# Editing a nanobody against an ArsR/SmtB family transcription factor

Target, an ArsR/SmtB family transcription factor: MRLDGQTISNAATLLSAMENPKRLVILQILLEGEMPVGQLSQKVGLSQSALSQHLSKLRSAKLVQTRRDAQTIYYFSHSEAVRRLLATLEEIFVERPAVRLSNSVQ

Starting nanobody, numbered sequentially rather than by an antibody scheme: QLQLVESGGGLVQAGGSMRLSCAASGSIGLWNMGWHRQAPGKQRELVAAIGIIRTDYDDSVKGRFTISRDNTKNTVYLQMNSLKVEDTAVYYCARLSFAYYRALYWGQGTQVTVSS

Modelled complex:
């Protein structure tokens, strides 16, 4: 299957938002369920300011959403695209650890 | 791959309780973990799964079994209460895939025998 220009643009936007190790971990957690920012900061090992910068990028790409309950902000993700990509990455790198991606990018 | 070693099995009377432990040889991080069991003559079945936020149980054990984890000890637990003879099986700890709870690899198993 060949991708058209709009599909390529959408895919690139998605991949750009996901290309960071911390954002991959954040998405894995938030696809499981919602979590308050303070707890998420502890789980991923980031200061709240560093986490806020990552969450802003994910929010801008529409990969995560928020819900407010009084003074607590909860993050979550319902992105099926992200879920499928993370499952594929797990198949590639965890289920078949001998598989290596080409790195002949020039 | 990390090794998974189950312990805590043995003989128990119906109505009794037992706690299984699964020690990993290193960090279990953010893995999905689970307990499966295999009764004599039957296929191995998922009994309980635990992620970072959620737990999921087979209907036959809901309300009786509780899965928990302690990432600082790299250990997963299965508390089994109100045991029935039908719970007799070899219990296996497993690392589960992210999306669909497929078992990626297993421990050696621990026998649980429930006598009437």
């Amino acid at each position: 299957m060949r991708l058209d220009g709009q599909t390529i643009s959408n895919a690139a936007t998605l991949l750009s938002a996901m290309e960071n190790p911390k954002r991959l971990v954040i998405l894995q957690i938030l696809l499981e369920g919602e979590m308050p920012v303070g707890q998420l900061s502890q789980k991923v090992g980031l200061s709240q300011s560093a986490l806020s910068q990552h969450l802003s990028k994910l929010r801008s790409a529409k990969l995560v959403q928020t819900r407010r309950d009084a003074q607590t902000i909860y993050y979550f993700s319902h992105s099926e695209a992200v879920r499928r990509l993370l499952a594929t990455l797990e198949e590639i790198f965890v289920e078949r650890p001998a598989v290596r991606l080409s790195n002949s990018v020039q | 791959q990390l090794q998974l070693v189950e312990s805590g099995g043995g003989l128990v009377q119906a109505g009794g309780s037992m706690r299984l432990s699964c020690a990993a040889s290193g960090s279990i991080g953010l893995w999905n973990m689970g307990w499966h069991r295999q009764a004599p003559g039957k296929q191995r079945e998922l009994v309980a799964a635990i992620g970072i936020i959620r737990t999921d149980y087979d209907d036959s054990v809901k309300g009786r079994f509780t899965i928990s984890r302690d990432n600082t000890k790299n250990t997963v637990y299965l508390q089994m209460n109100s045991l029935k003879v039908e719970d007799t099986a070899v219990y296996y700890c497993a690392r589960l895939s992210f999306a669909y709870y497929r078992a990626l690899y297993w421990g050696q198993g621990t026998q649980v025998t429930v006598s009437s």

All structures and all verdicts on binding here are computed, not measured.

## CDR3 and its neighboring loops

Binder F98 rests against target Q28, L31 and L86, binder R102 forms a salt bridge with target E95, and binder S97 grazes the surface. Is the S97->G/F98->I/R102->M mutant predicted to bind less well than the starting design?

Yes, far less well, so the start remains the current lead. No reliable pose emerges. Losing both an aromatic ring and a charge pair is a plausible cause.

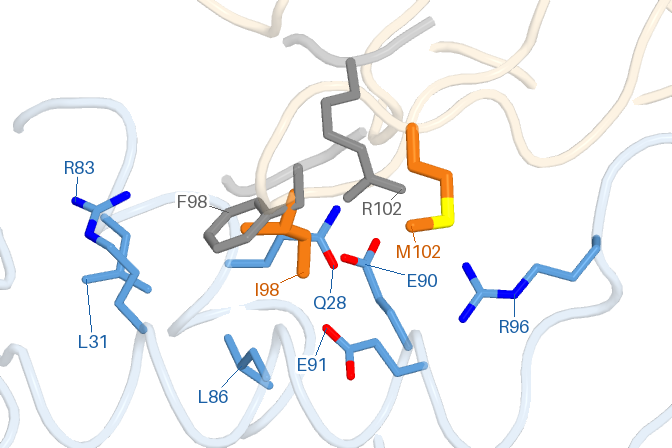
F98->I/R102->M near target Q28, L86 and E90, with old side chains gray, new ones orange and target residues blue. Here and below, any dashes link polar atoms that lie close in one sampled model; the text goes by what most predictions agree on, which may be fewer bonds.

Binder L30 covers target V25 and I29, while binder I52 and R54 make backbone hydrogen bonds to target E32. Can L30->T/I52->L/R54->K out-bind the current lead?

No, it is predicted to fall short. The backbone bonds survive and T30 hydrogen-bonds to target Q28, but this may not repay the lost hydrophobic cover.

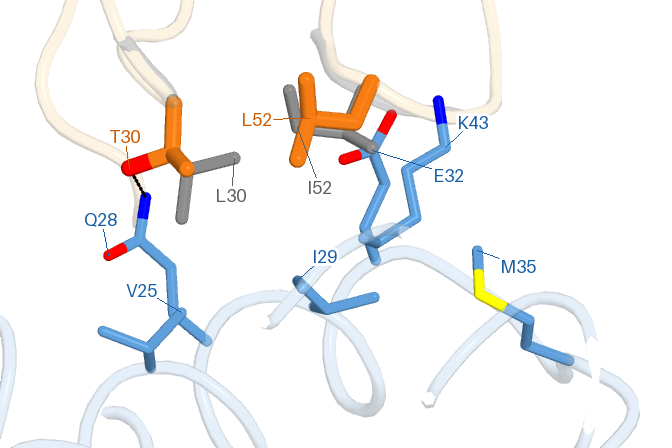
I52->L/L30->T beside target V25, Q28, I29 and E32.

Binder L96 and S97 brush target E90, to which binder F98 makes a backbone hydrogen bond. Is L96->K/S97->K/F98->S worse at binding?

Yes, far worse in the prediction, with no dependable pose. Removing the ring may again matter, though two added lysines could also disturb the loop.

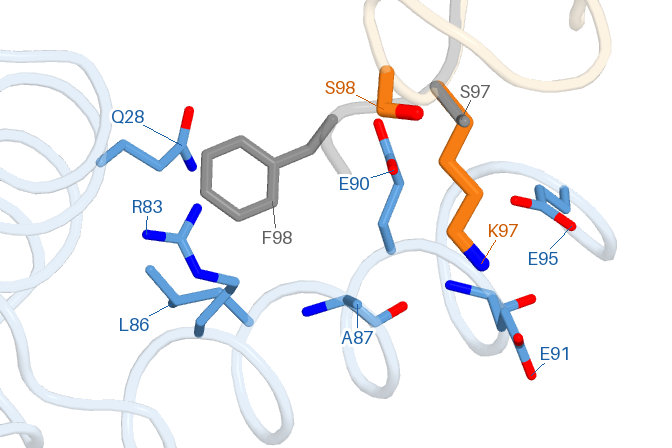
F98->S/S97->K, laid onto the earlier pose, near target Q28, L86 and E90.

Binder I53 lies across target E32, G33 and M35, and binder L30 across target V25 and I29. True or false: L30->T/I53->V changes binding very little.

False; predicted binding deteriorates. T30 only skims the target, and V53 no longer reaches target M35. Both side chains seem too short.

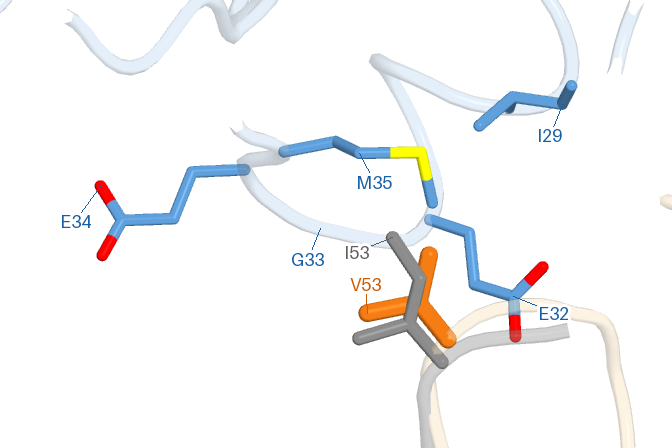
I53->V against target E32, G33 and M35.

Binder W31 has no lasting contact, binder I52 meets target K43, and binder F98 meets target Q28, L31 and L86. Would discarding W31->D/I52->L/F98->L mean missing a better binder?

No; computed binding declines sharply, and the pose is uncertain. Leucine may be a poor substitute for the ring, but the other edits could share the blame.

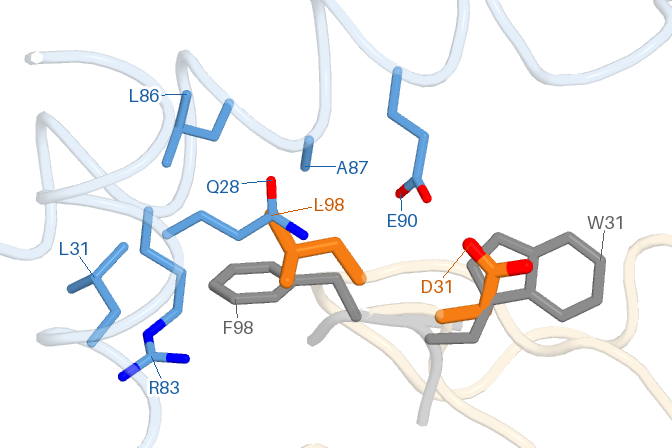
F98->L/W31->D with target Q28, L31 and L86.

Binder A99 grazes target A87 and E90, and binder R102 pairs with target E95. Does A99->L/R102->Y bind less well than the current lead?

Yes, far less well by prediction. Without a trustworthy pose, crowding at 99 and lost charge at 102 are only guesses.

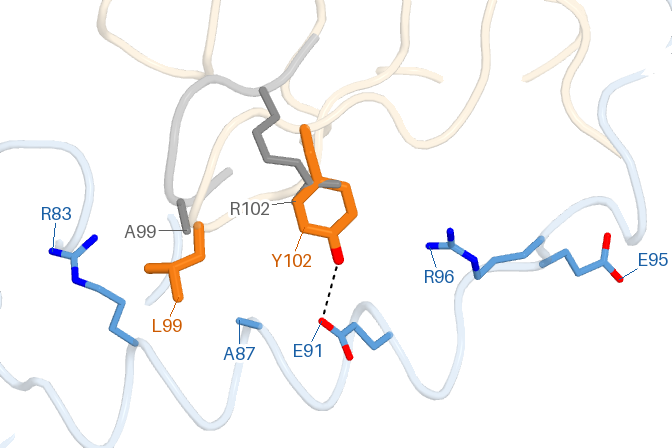
A99->L/R102->Y near target R83, A87 and E95.

## Around target I29 and E32

Binder L30 sits on target V25 and I29, and binder I52 on target K43. Can L30->D/I52->L out-bind the current lead?

No, modelled binding is weaker. L52 adds contact with target I29, but D30 makes no steady contact. A carboxylate probably suits this greasy patch poorly.

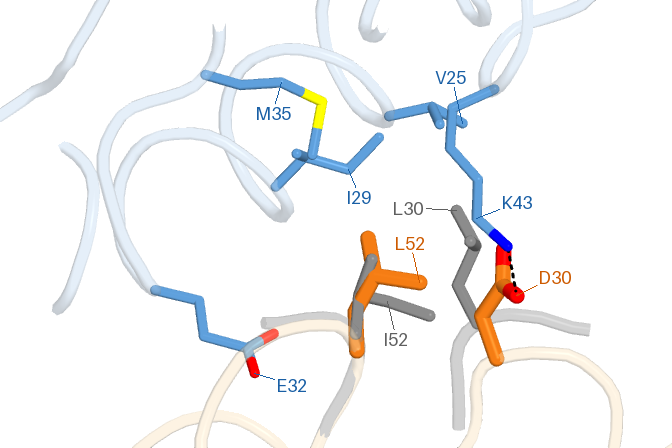
I52->L/L30->D beside target V25, I29 and K43.

Binder I52 and I53 hold target E32 through backbone hydrogen bonds, while binder R95 skims target E90 and V94. Is I52->H/I53->Q/R95->W worse at binding?

Yes, it is predicted to be much worse, with no convincing pose. Polar side chains may undermine CDR2 packing, or tryptophan may not fit.

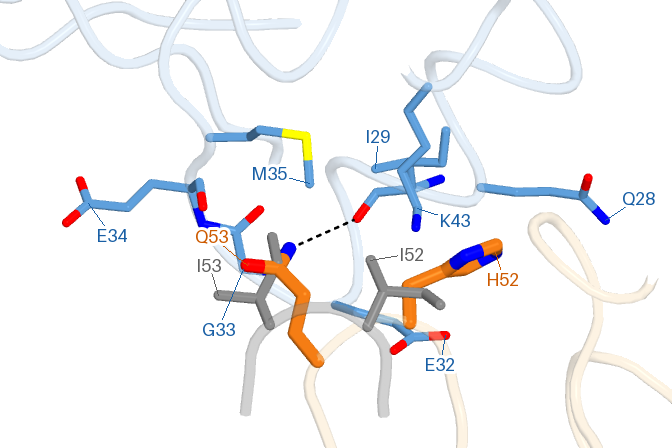
I53->Q/I52->H near target I29, E32 and M35.

Binder I52 leans on target K43, and binder I53 on target E32, G33 and M35. True or false: I52->L/I53->R changes binding very little.

False; computed binding falls steeply, and no pose is reliable. Other L52 mutants still dock, which casts suspicion on the long, charged arginine.

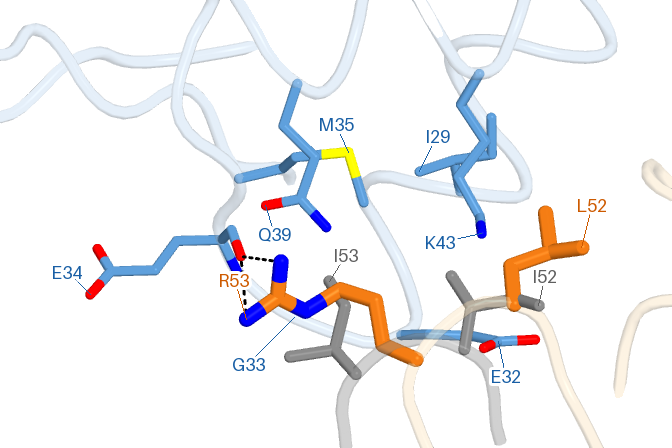
I53->R/I52->L near target E32, M35 and K43.

Binder L30 touches target V25 and I29, binder R54 touches target E32, and binder Y100 has no steady partner. Would dropping L30->Y/R54->K/Y100->D mean missing a better binder?

Yes; it is predicted to bind better and becomes the current lead. Y30 keeps the hydrophobic contacts, gains a backbone hydrogen bond to target Q28 and bonds to the backbone of target K43. K54 behaves like the arginine, and D100 stays free. Tyrosine's combination of ring and hydroxyl is a likely explanation, though no mutant isolates it.

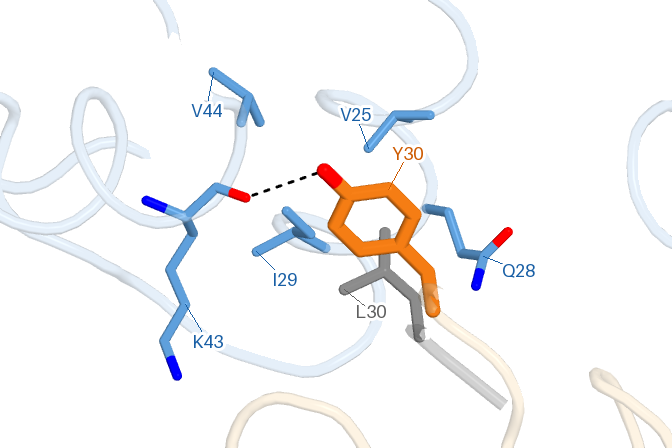
L30->Y among target V25, Q28, I29 and K43.

Binder I52 now contacts target I29 and K43, binder A99 grazes target A87 and E90, and binder N32 has no stable contact. Does N32->S/I52->V/A99->N bind less well?

No, modelled binding improves, and all three edits join the current lead. V52 preserves the isoleucine's contacts, and S32 stays unengaged. N99 hydrogen-bonds to target R83 and nestles against target A87, while binder S97 gains a hydrogen bond to target E90. These added polar contacts may account for the gain.

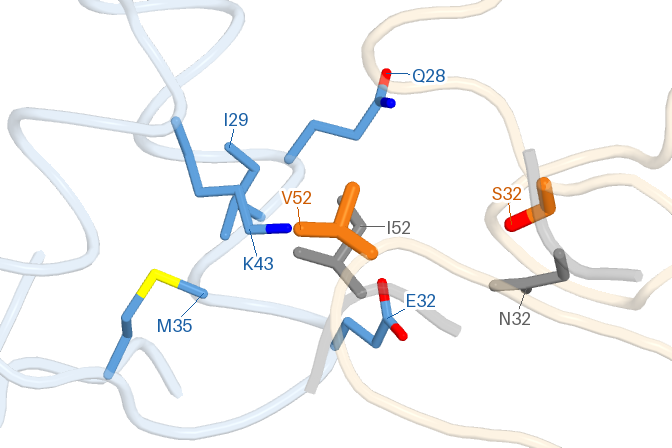
I52->V/N32->S with target I29, E32 and K43.

Binder Y30 spans target V25, Q28, I29 and K43, while binder V52 and I53 bond to target E32. Can Y30->D/V52->L/I53->V out-bind the current lead?

No, it falls far short in the prediction. L52 picks up target Q28, but D30 disengages and V53 loses target M35. Lost hydrophobic packing probably outweighs the additions.

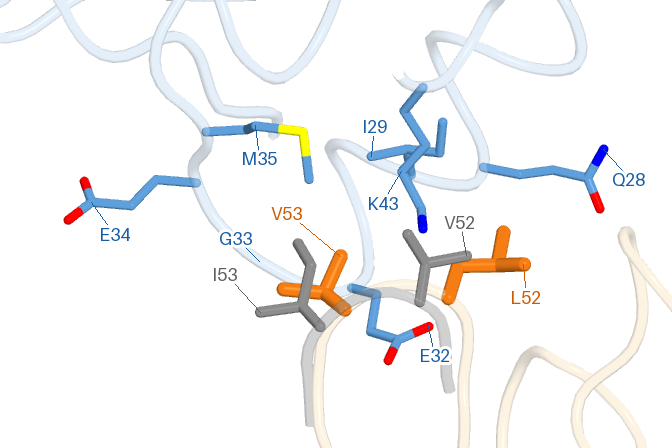
I53->V/V52->L beside target Q28, I29, E32 and M35.

## The loop flanks and the target's C-terminal side

Neither binder G29 nor binder A103 touches the target steadily. Is G29->S/A103->P worse at binding?

No, it is predicted to be better and becomes the current lead. Neither new residue makes steady contact, so contacts do not explain the gain. Replacing glycine and adding proline might stiffen the loops.

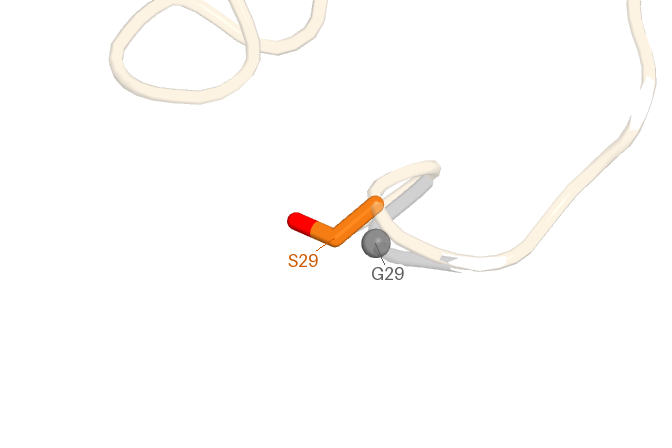
G29->S, with no target residue close enough to draw.

Binder K54 bonds to target E32, binder N99 bonds to target R83, and binder L104 lies against target E90, V94 and E95. True or false: K54->Y/N99->Q/L104->N changes binding very little.

False; predicted binding deteriorates greatly, leaving no credible pose. Three contact sites change together, so their effects cannot be separated.

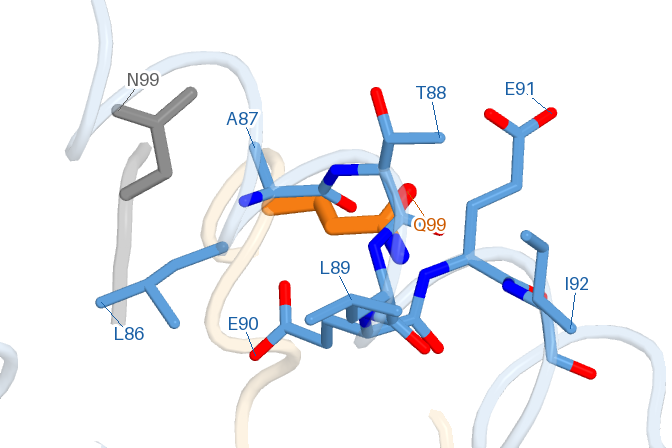
N99->Q, laid onto the earlier pose, near target A87, E90 and E91.

Binder I53, N99 and R102 engage target M35, R83 and E95, respectively. Would setting aside I53->V/N99->S/R102->K mean missing a better binder?

No; computed binding drops steeply. K102 keeps the salt bridge, but the contacts with target M35 and R83 vanish, suggesting that reach matters at binder positions 53 and 99.

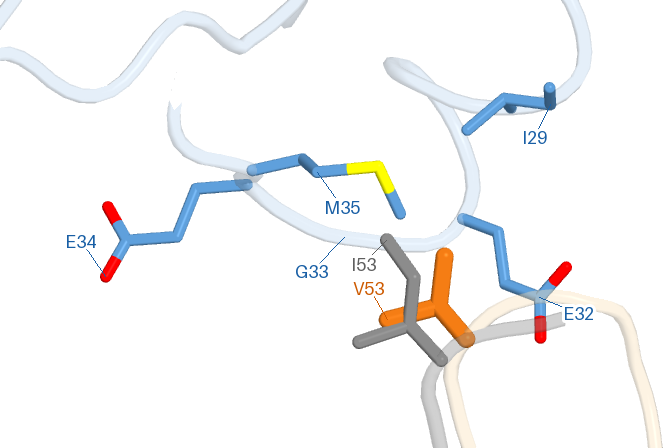
I53->V near target I29, G33 and M35.

Binder Y30 covers target V25, I29 and V44, binder V52 meets target I29 and K43, and binder N99 bonds to target R83. Does Y30->T/V52->L/N99->K bind less well?

Yes, far less well in the model. L52 broadens its contacts, but T30 retains only the backbone bond to target Q28, and K99 merely brushes target A87. Losing the ring probably hurts, and lysine is an unlikely partner for target R83.

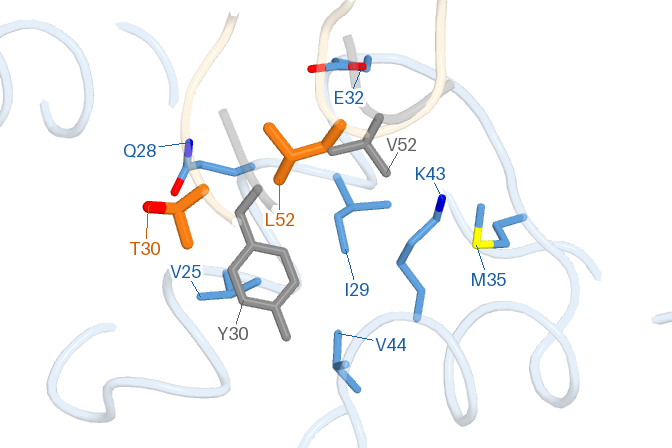
V52->L/Y30->T among target V25, Q28, I29 and V44.

Binder N99 holds target R83, binder R102 pairs with target E95, and binder L104 covers target E90, V94 and E95. Can N99->S/R102->W/L104->I out-bind the current lead?

No, it is expected to bind more weakly. The pose shifts: S99 bonds to target E90, W102 reaches target R96, P97 and V99, and I104 keeps only target V94. The new contacts apparently cannot replace the salt bridge and packing given up.

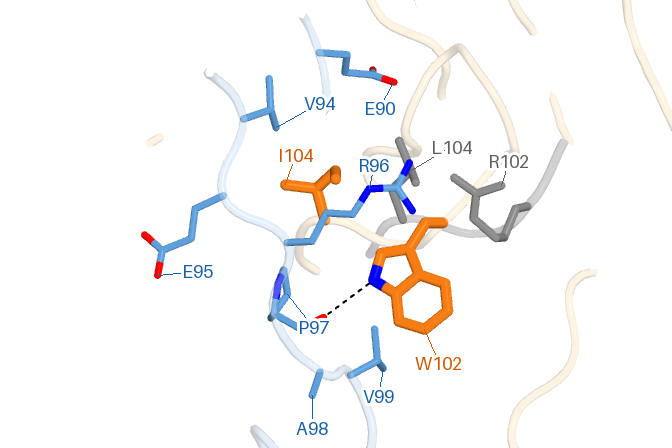
L104->I/R102->W near target V94, E95, R96 and P97.

Binder G51 skims target E32, binder S97 bonds to target E90, and binder R102 pairs with target E95. Is G51->R/S97->Y/R102->Y worse at binding?

Yes, far worse by prediction. R51 meets target E32, and both tyrosines reach target R96 in a shifted pose. The salt bridge disappears and binder L104 loses target E90 and E95, so the added bulk may displace CDR3.

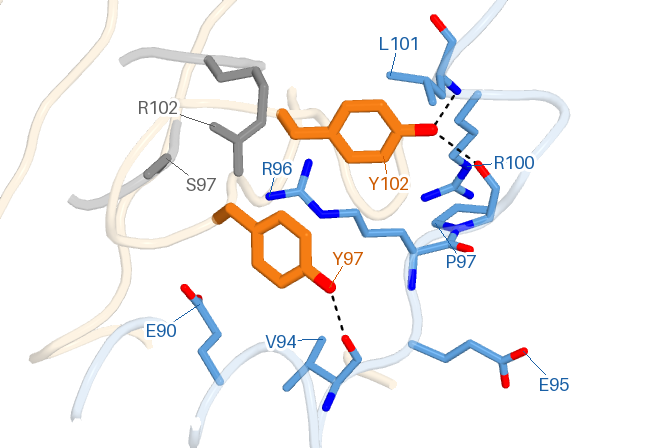
S97->Y/R102->Y near target E90, V94, R96 and R100.

Binder Y30 covers the patch around target V25, binder R95 rests on target V94, and binder R102 pairs with target E95. True or false: Y30->R/R95->K/R102->K changes binding very little.

False; modelled binding worsens greatly. K95 gains a salt bridge to target E90, but K102 loses its partner. R30 covers less of the patch and approaches target K22, where like charges probably repel.

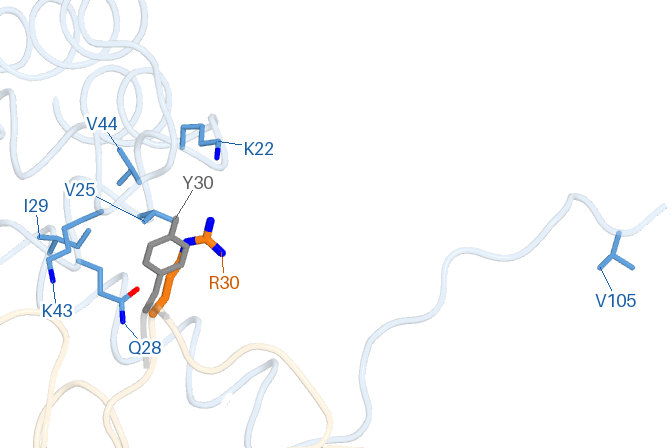
Y30->R near target K22, V25 and Q28.

## What this target wants

The best design carries G29->S/L30->Y/N32->S/I52->V/R54->K/A99->N/Y100->D/A103->P. It is predicted to bind far better than the start, with a confidently modelled interface.

Its sequence: QLQLVESGGGLVQAGGSMRLSCAASGSISYWSMGWHRQAPGKQRELVAAIGVIKTDYDDSVKGRFTISRDNTKNTVYLQMNSLKVEDTAVYYCARLSFNDYRPLYWGQGTQVTVSS

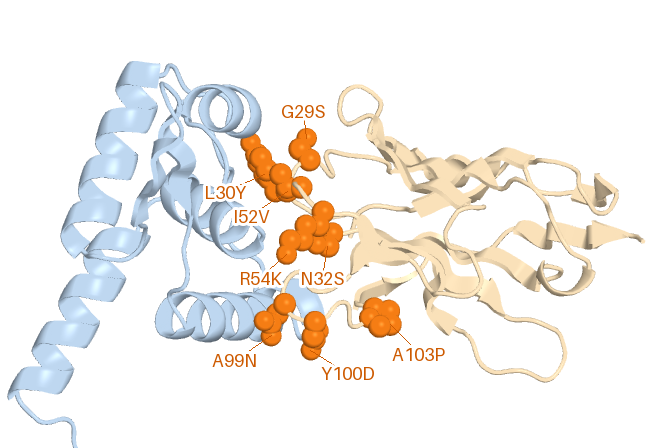
The final complex, with the target pale blue, the binder pale orange and side chains that differ from the start as orange spheres.

In CDR1 and CDR2, the predictions favor tyrosine at binder position 30, covering target V25, I29 and V44 while also hydrogen-bonding. Binder positions 52 to 54 hold target E32 through backbone bonds, with compact valine at 52, isoleucine at 53 to reach target M35, and lysine or arginine at 54.

In CDR3, they favor phenylalanine at 98 against target Q28 and L86, small polar serine at 97 for target E90, and asparagine at 99 for target R83. Arginine at 102 pairs with target E95 more consistently than lysine does, and leucine at 104 covers target V94.

The predictions argue against short or charged residues at binder positions 30 and 53, removing the ring at 98, and aromatics at 102. Every mutant combines several edits, so each single-position preference remains an inference.